The site posed the problem of gripping a helix face built largely from small and nonpolar side chains, with charged residues at its edges and loops alongside. Such a surface offers few polar groups to pair with, and a binder has to cover it without crowding it. The target was a DUF2812 domain-containing protein from Bacillaceae, and the binder was a nanobody. All structures and binding outcomes here are computed predictions, with no experimental measurements behind them.

Target sequence: MKKQKDKRYISSGGLAFSEGKDMKKLSKLAKKGWILQSFAPLGYTLRKSNPRHLIYSLDYQDVPKAEMEGYYAIFRAGGWKPVCSAGGMHIFSAVPGMRPIYTGRSTIV

Starting nanobody: DVQLVESGGGLVQPGGSLRLSCAASESIASINAMAWYRQGPGEQRELVAVILINGGTDYADSVKGRFTISRDNAKNMVYLLMSNLRPEDTAVYYCNRNFKKPWGQGTQVTVSS

Backbone model:
Amino acid sequence: MKKQKDKRYISSGGLAFSEGKDMKKLSKLAKKGWILQSFAPLGYTLRKSNPRHLIYSLDYQDVPKAEMEGYYAIFRAGGWKPVCSAGGMHIFSAVPGMRPIYTGRSTIV
Amino acid sequence: DVQLVESGGGLVQPGGSLRLSCAASESIASINAMAWYRQGPGEQRELVAVILINGGTDYADSVKGRFTISRDNAKNMVYLLMSNLRPEDTAVYYCNRNFKKPWGQGTQVTVSS
């Protein structure tokens, strides 16, 4: 494999029921300088950057576009930065140790 | 469903202050996120501020440093203290829970000389 750009693609380790393993893998890659950029078909696109200590969380929520900024603001108020969204899937990042906003996959905020 | 009633709006000169109030019909002690939104003339409704049950807050860039959101769970009240008001803050202000409906009637704030 040949590095052509500062992009990298990785496969999802599983669908929604394996999300915890995917989030930990993304965290390990961030420590190596591969920072989550977006969802891709069956996986994720990463961009080369400075290594960072990040944790990631996935939230499932069908959010109308008009309500998206309010939805993101809830996470920002709790210390989580929005990273990327696709359909009803949303990934957020934070410093290690940050408390989760949604435990047990609750969709009620 | 919780019913939310906004009050405290009015006409104020630029640089002035107002405190908006949001009274809830039921306890808000278990509601994680309470927020203020606003809609100016001919504008889309926009987020102003959010406050979580743990005290965390977030503000729109346009109001940072001038507005303060707070909540009093014992009184089932949410407040927005607005300082150094500008004409562009003119809007109907809405209180909301969890960025979703229901929307109340709102309270009008008009900043004009």
């Amino acid at each position: 494999m040949k590095k052509q750009k500062d992009k990298r693609y990785i496969s999802s380790g599983g669908l929604a029921f394996s999300e915890g393993k995917d989030m930990k893998k993304l965290s390990k890659l961030a420590k190596k300088g591969w920072i989550l950029q977006s969802f891709a078909p069956l996986g994720y696109t990463l961009r080369k950057s400075n290594p960072r200590h990040l944790i990631y969380s996935l939230d499932y929520q069908d959010v109308p576009k008009a309500e998206m900024e309010g939805y993101y603001a809830i996470f920002r108020a709790g210390g989580w930065k929005p990273v990327c969204s696709a359909g009803g899937m949303h990934i957020f990042s934070a410093v290690p140790g940050m408390r989760p906003i949604y435990t047990g996959r609750s969709t009620i905020v | 469903d919780v019913q939310l009633v906004e009050s405290g709006g009015g006409l104020v000169q630029p640089g002035g202050s107002l405190r908006l109030s949001c009274a809830a019909s039921e306890s808000i002690a278990s509601i994680n996120a309470m927020a203020w939104y606003r809609q100016g003339p001919g504008e889309q409704r926009e987020l102003v501020a959010v406050i979580l049950i743990n005290g965390g807050t977030d503000y729109a860039d346009s109001v940072k440093g001038r507005f303060t959101i707070s909540r009093d769970n014992a009184k089932n009240m949410v407040y927005l203290l607005m300082s150094n008001l500008r004409p562009e803050d003119t809007a109907v202000y809405y209180c909301n829970r969890n960025f979703k409906k229901p929307w109340g009637q709102g309270t009008q704030v008009t900043v004009s000389s």

Numbering runs sequentially along each chain and follows no antibody scheme. In the starting model, the binder's Ala33 (CDR1), Leu47 (framework), Val50 and Leu52 (both CDR2) covered the target's Gly70, Ala73, Ile74 and Ala77. Binder Asp58 (CDR2) formed a salt bridge with target Arg76, and binder Phe99 (CDR3) lay against target Val63, Tyr71 and Ile74. Each variant was made from the best design so far, called the parent sequence, and compared with it. All edits were in the binder.

## Variant 1: Gly56→Leu

When Gly56→Leu was introduced, predicted binding was greatly weakened. This CDR2 glycine had only grazed target Ala77, and with leucine no reliable complex could be modelled. The position may have lacked room for a side chain, or needed a backbone conformation that glycine adopts most easily. The edit was dropped.

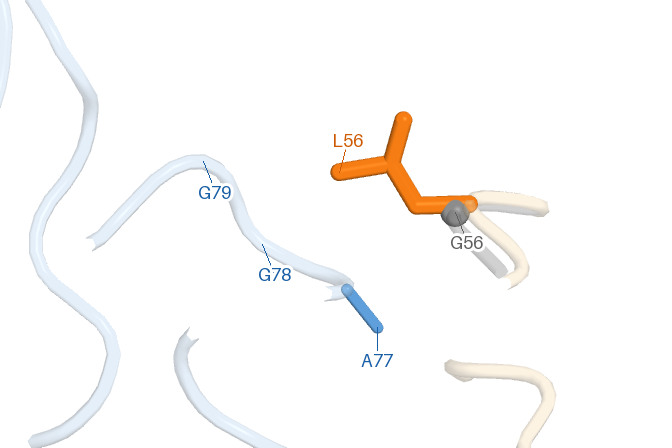
Gly56→Leu overlaid on the parent's pose near target Ala77, Gly78 and Gly79, with the old side chain gray, the new one orange and target residues blue. Each close-up shows one of several predicted models, with close polar atoms joined by dashes; the text goes by what most predictions agree on, which may be fewer bonds.

## Variant 2: Leu52→Ile

Leu52→Ile was predicted to enhance affinity. Leucine had touched target Ala77, whereas isoleucine reached Ile74 as well. Moving the branch closer to the backbone apparently suited this nonpolar stretch of helix. The variant became the parent sequence.

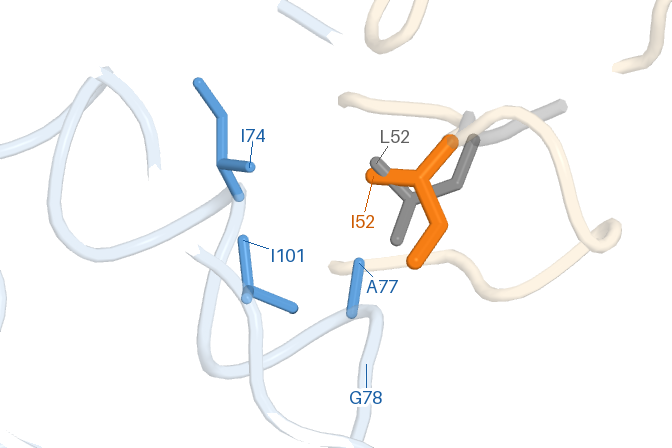
Leu52→Ile beside target Ile74 and Ala77.

## Variant 3: Phe99→Ile

Phe99→Ile probably impaired binding, according to the prediction. In the parent, the ring spanned target Gln61, Glu67, Tyr71 and Ile74, while the smaller isoleucine met only Val63 and Glu67. Losing cover over Tyr71 and Ile74 plausibly cost affinity in this background, and Phe99 stayed.

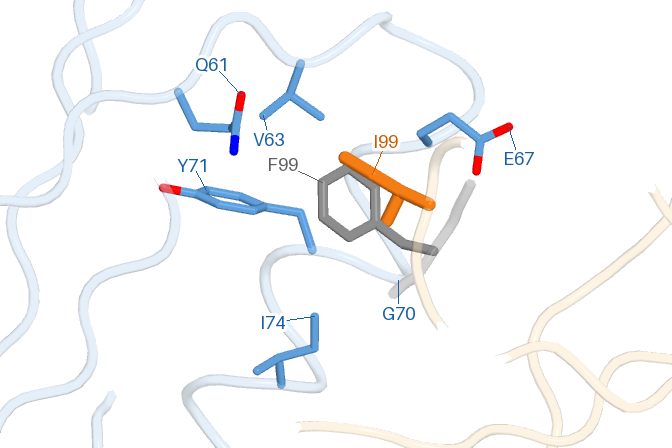
Phe99→Ile among target Gln61, Val63, Glu67, Tyr71 and Ile74.

## Variant 4: Asn98→Leu

Compared with the parent sequence, the binder carrying Asn98→Leu showed essentially no change in predicted affinity. The CDR3 asparagine had no steady partner, and leucine settled against target Gly70 and Ile74. However, binder Ala33 lost Ile74, Leu47 lost Gly70 and Phe99 lost Gln61. New packing seemed merely to replace old, and the edit was not kept.

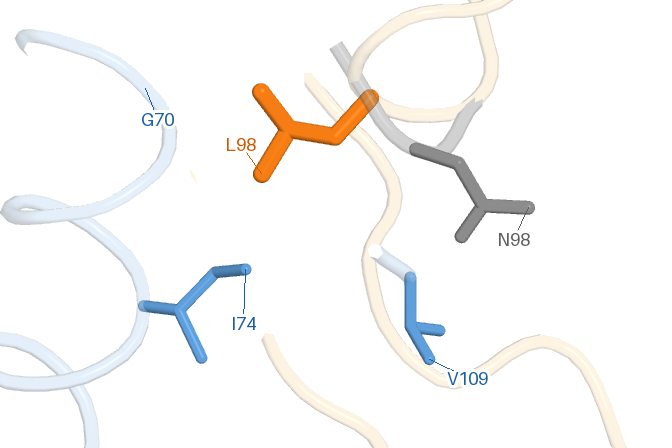
Asn98→Leu near target Gly70 and Ile74, with the old binder overlaid on the new pose.

## Variant 5: Gly56→Lys

The Gly56→Lys variant was expected to bind far less avidly than the parent sequence. Glycine's faint contact with target Ala77 gave way to no dependable binding pose. Flexible, charged lysine fared like leucine, suggesting that the trouble lay in replacing glycine at all.

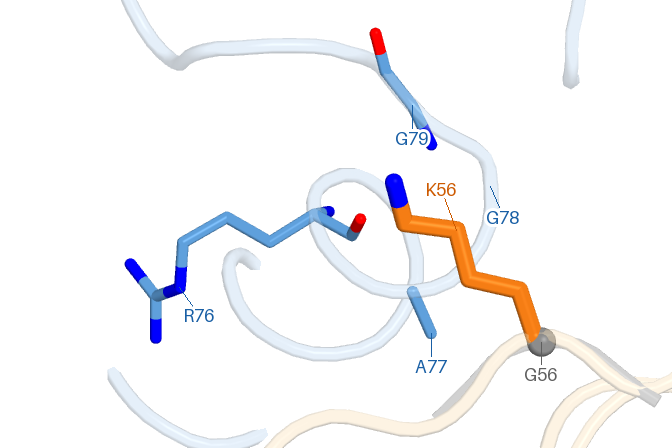
Gly56→Lys overlaid on the parent's pose near target Arg76, Ala77 and Gly78.

## Variant 6: Asp58→Tyr

With Asp58→Tyr, modelled binding was much weaker. The parent's aspartate rested against target Arg76 and Ala77, but the variant could not be placed with confidence. Tyrosine removed a negative charge beside an arginine and added bulk, and either could have mattered. Asp58 was retained.

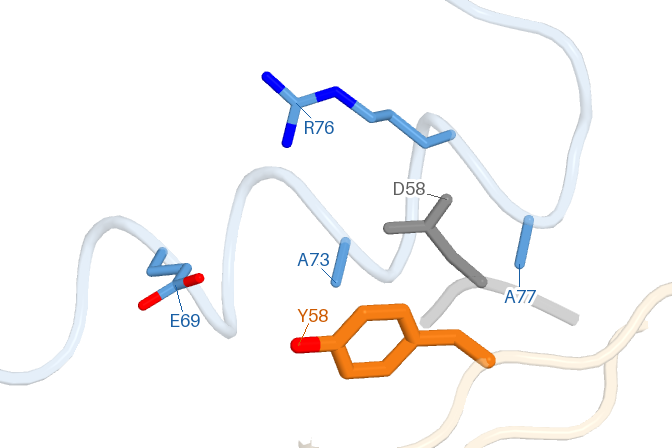
Asp58→Tyr near target Ala73, Arg76 and Ala77.

## Variant 7: Ala33→Ile

Ala33→Ile brought a large reduction in predicted affinity. Isoleucine kept alanine's contact with target Ile74 and added Ile101, but the binder shifted. Its Val50 moved from target Ala73 to Ile74, its Ile52 moved from Ile74 to Gly78, and its Asp58 left Arg76. The larger side chain seemed to lever CDR2 out of register, and the edit was discarded.

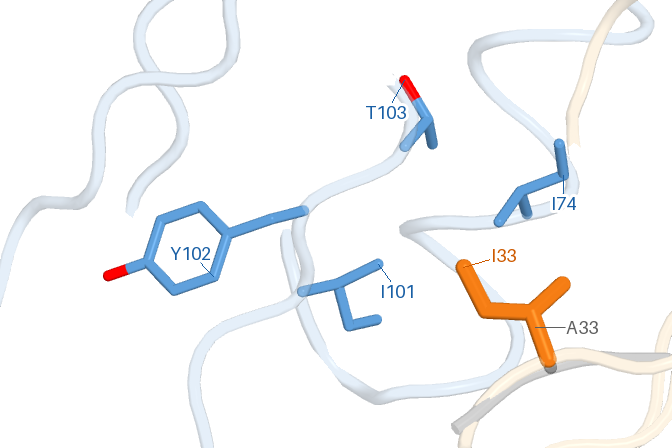
Ala33→Ile near target Ile74 and Ile101, with the old binder overlaid on the new pose.

## Variant 8: Asn32→Leu

Asn32→Leu probably improved binding in the model. The CDR1 asparagine had only brushed target Ile74, whereas leucine packed against both Ile74 and the loop residue Ile101. Burying hydrocarbon between these isoleucines likely outweighed the loss of binder Leu47's contact with target Gly70. The parent sequence now carried Leu32 and Ile52.

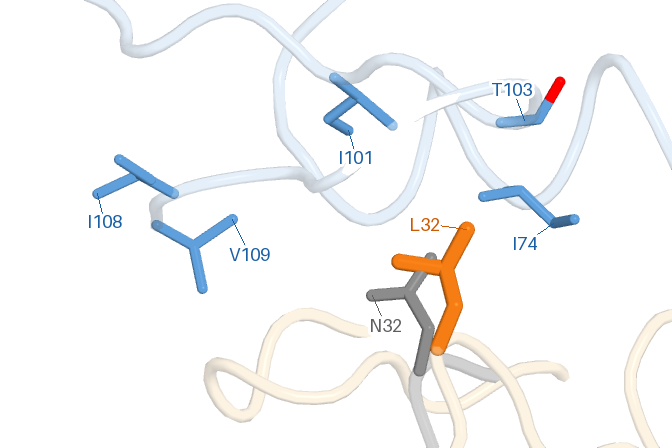
Asn32→Leu beside target Ile74, Ile101 and Thr103.

## Variant 9: Gly56→Arg

Relative to the parent sequence, the binder carrying Gly56→Arg showed a large loss of predicted affinity. Where glycine had skimmed target Ala77, arginine left no credible pose. Charge repulsion from target Arg76 could not explain the earlier leucine result, so space or backbone geometry remained the simpler inference. Gly56 stayed.

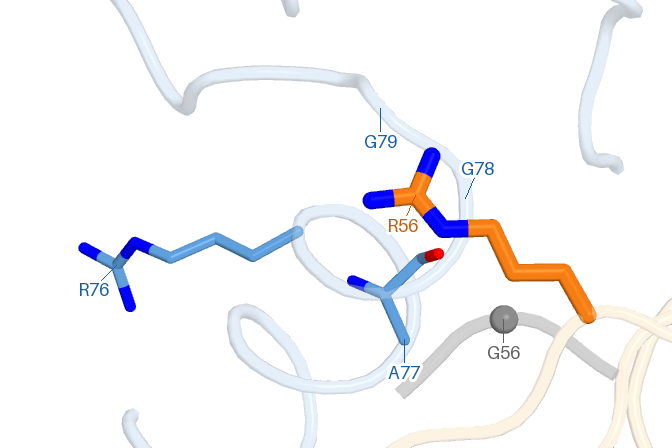
Gly56→Arg near target Arg76, Ala77 and Gly78.

## Variant 10: Asp58→Trp

The Asp58→Trp variant was expected to bind less avidly than its parent. Tryptophan kept aspartate's contacts with target Arg76 and Ala77 and reached Ala73, which binder Val50 gave up. The ring could be accommodated, so bulk alone hardly explained the tyrosine result, but it apparently could not make up for the missing charge. The edit was dropped.

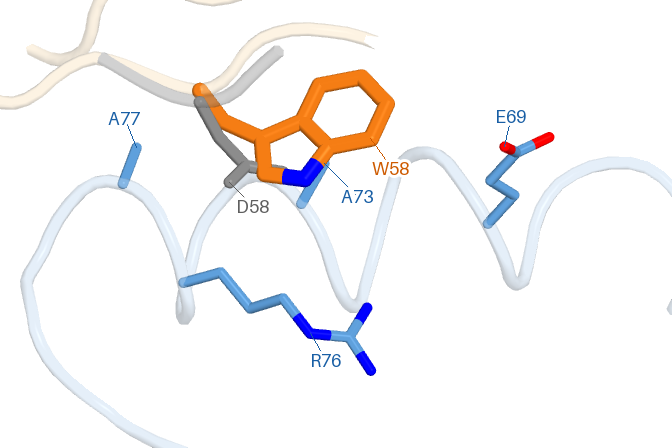
Asp58→Trp beside target Ala73, Arg76 and Ala77.

## Variant 11: Leu32→Thr

Introducing Leu32→Thr weakened predicted binding. Threonine lost leucine's contact with target Ile101 and scarcely reached Ile74, while binder Phe99 came off target Gly70. Like asparagine, it seemed too short or too polar for this patch, and Leu32 was kept.

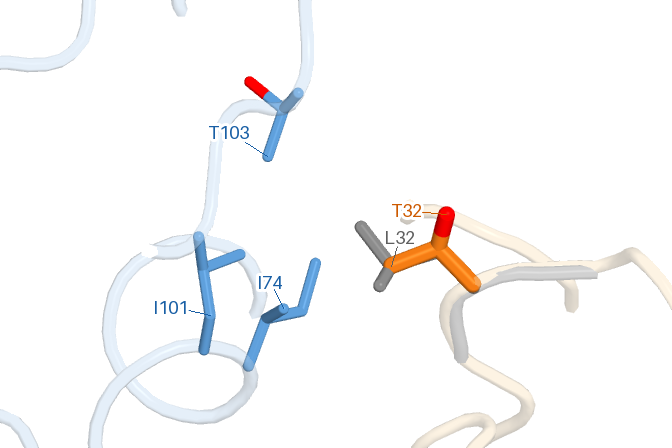
Leu32→Thr near target Ile74 and Ile101.

## Variant 12: Asp58→Asn

Asp58→Asn was computed to reduce affinity. The amide touched target Arg76 and Ala77 just as aspartate had, and binder Asn98 even gained a contact with target Val109. Since asparagine is nearly the same shape but neutral, the loss pointed to charge. The parent sequence stood.

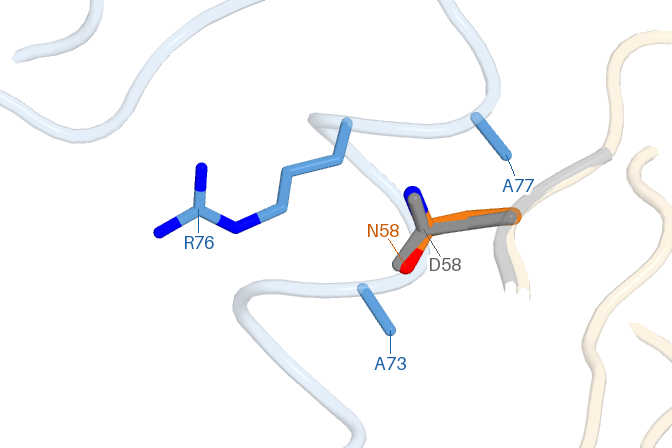
Asp58→Asn beside target Arg76 and Ala77.

## Variant 13: Asp58→Ser

Asp58→Ser probably impaired binding, by the same kind of prediction. Contacts with target Arg76 and Ala77 again persisted and did not explain the result. A small hydroxyl was presumably no substitute for a carboxylate near arginine, and Asp58 remained.

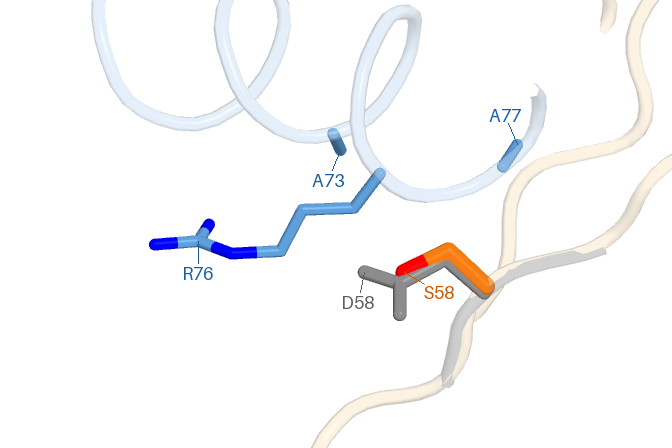
Asp58→Ser beside target Arg76 and Ala77.

## Variant 14: Ile52→Val

Against the parent sequence, the binder carrying Ile52→Val showed a loss of modelled affinity. Both side chains met target Ile74 and Ala77. Valine shares isoleucine's branching but is a carbon shorter, so it may have filled the space less completely. It was not adopted.

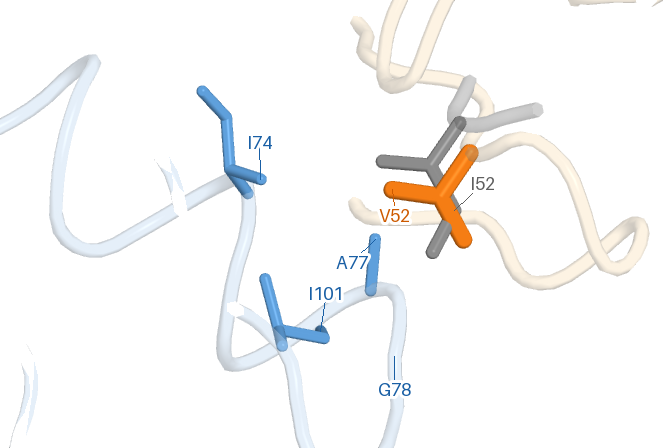
Ile52→Val beside target Ile74 and Ala77.

## Variant 15: Asp58→Arg

The Asp58→Arg variant was expected to bind far less avidly than the parent sequence. Aspartate's contacts with target Arg76 and Ala77 gave way to an unresolved pose. The edit put a positive charge beside Arg76, making repulsion a plausible cause, and it was discarded.

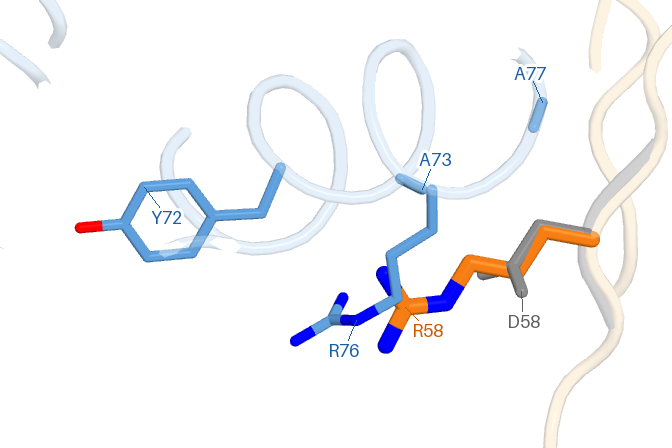
Asp58→Arg overlaid on the parent's pose near target Ala73, Arg76 and Ala77.

## Variant 16: Ile52→Leu

When Ile52→Leu was introduced, restoring the starting residue, predicted binding was weakened. This time leucine touched target Ile74 and Ala77, as isoleucine did, so the partners alone did not explain the difference. With size and polarity matched, shape was the likely factor. Ile52 stayed.

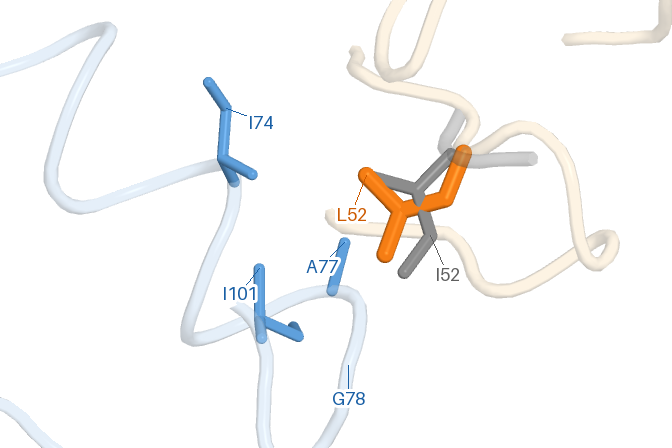
Ile52→Leu beside target Ile74 and Ala77.

## Variant 17: Phe99→Ile

Phe99→Ile was now predicted to enhance affinity. Phenylalanine had lain against target Glu67, Gly70, Tyr71 and Ile74. Isoleucine instead packed against Gln61, Tyr71 and Thr103 and made a backbone hydrogen bond to Glu67. Elsewhere, binder Leu32 reached target Thr103, Leu47 returned to Gly70, and Asp58 regained its salt bridge with Arg76.

The same edit had lowered predicted affinity in variant 3, and the two parents differed only by Asn32→Leu. With Leu32 covering target Ile74, the ring may have become dispensable, letting the smaller residue settle differently. This variant became the parent sequence.

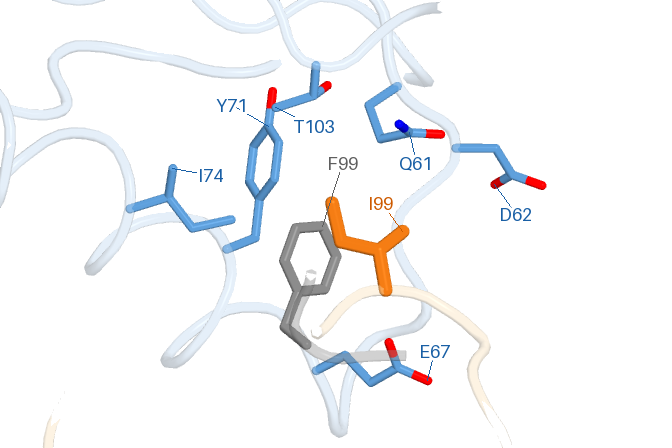
Phe99→Ile near target Gln61, Glu67, Tyr71 and Thr103, with the old binder overlaid on the new pose.

## Variant 18: Ile52→Leu

Ile52→Leu probably impaired binding severely, according to the model. Isoleucine had sat against target Ile74 and Ala77, and with leucine no trustworthy pose emerged. The penalty exceeded that in variant 16, hinting that the Ile99 background depended more on the fit here, though no contacts showed why. The edit was dropped.

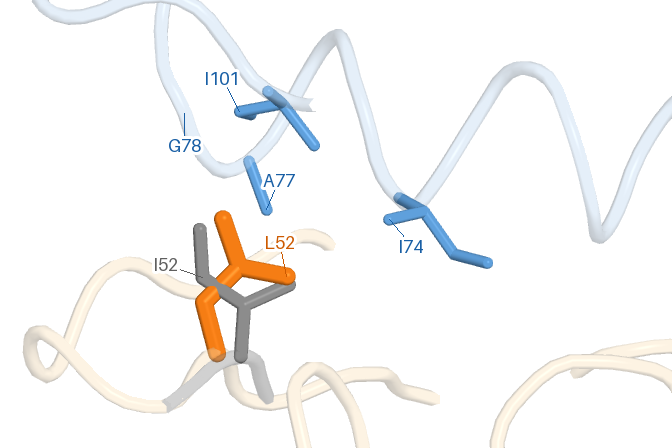
Ile52→Leu near target Ile74 and Ala77.

## What the predictions favored

The best design was variant 17, carrying Asn32→Leu + Leu52→Ile + Phe99→Ile. Its interface was modelled with confidence, and its predicted binding was far better than that of the starting nanobody.

Final sequence: DVQLVESGGGLVQPGGSLRLSCAASESIASILAMAWYRQGPGEQRELVAVIIINGGTDYADSVKGRFTISRDNAKNMVYLLMSNLRPEDTAVYYCNRNIKKPWGQGTQVTVSS

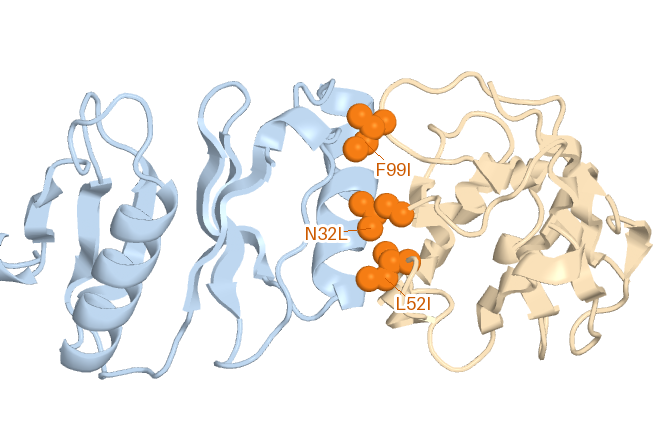
The whole final complex, with the target pale blue, the binder pale orange and the side chains that differ from the start as orange spheres.

The predictions favored close-fitting aliphatic side chains around target Ile74. Binder position 32 did best with leucine, which linked Ile74 to the target's Ile101 and Thr103. Position 52 preferred isoleucine to leucine or valine against Ile74 and Ala77. Position 99 preferred isoleucine by target Tyr71, but only once Leu32 was present. Binder Leu47 and Val50, never varied, covered target Gly70 and Ala73.

Polar contacts bordered this core. Binder position 58 called for a negative charge facing target Arg76, as aspartate outperformed every replacement tried. In the final model, binder Asn98 hydrogen-bonded to the backbone of target Gly70, and binder Lys100, also never varied, formed a salt bridge with target Asp62 and backbone hydrogen bonds with Asp62 and Glu67.

The changes to avoid in the binder were added bulk at Ala33, long side chains in place of Gly56, short polar residues at 32, and neutral or positive residues at 58. Extra nonpolar contact was favored where it extended the existing interface, and brought no predicted gain where it displaced neighboring binder residues from the helix.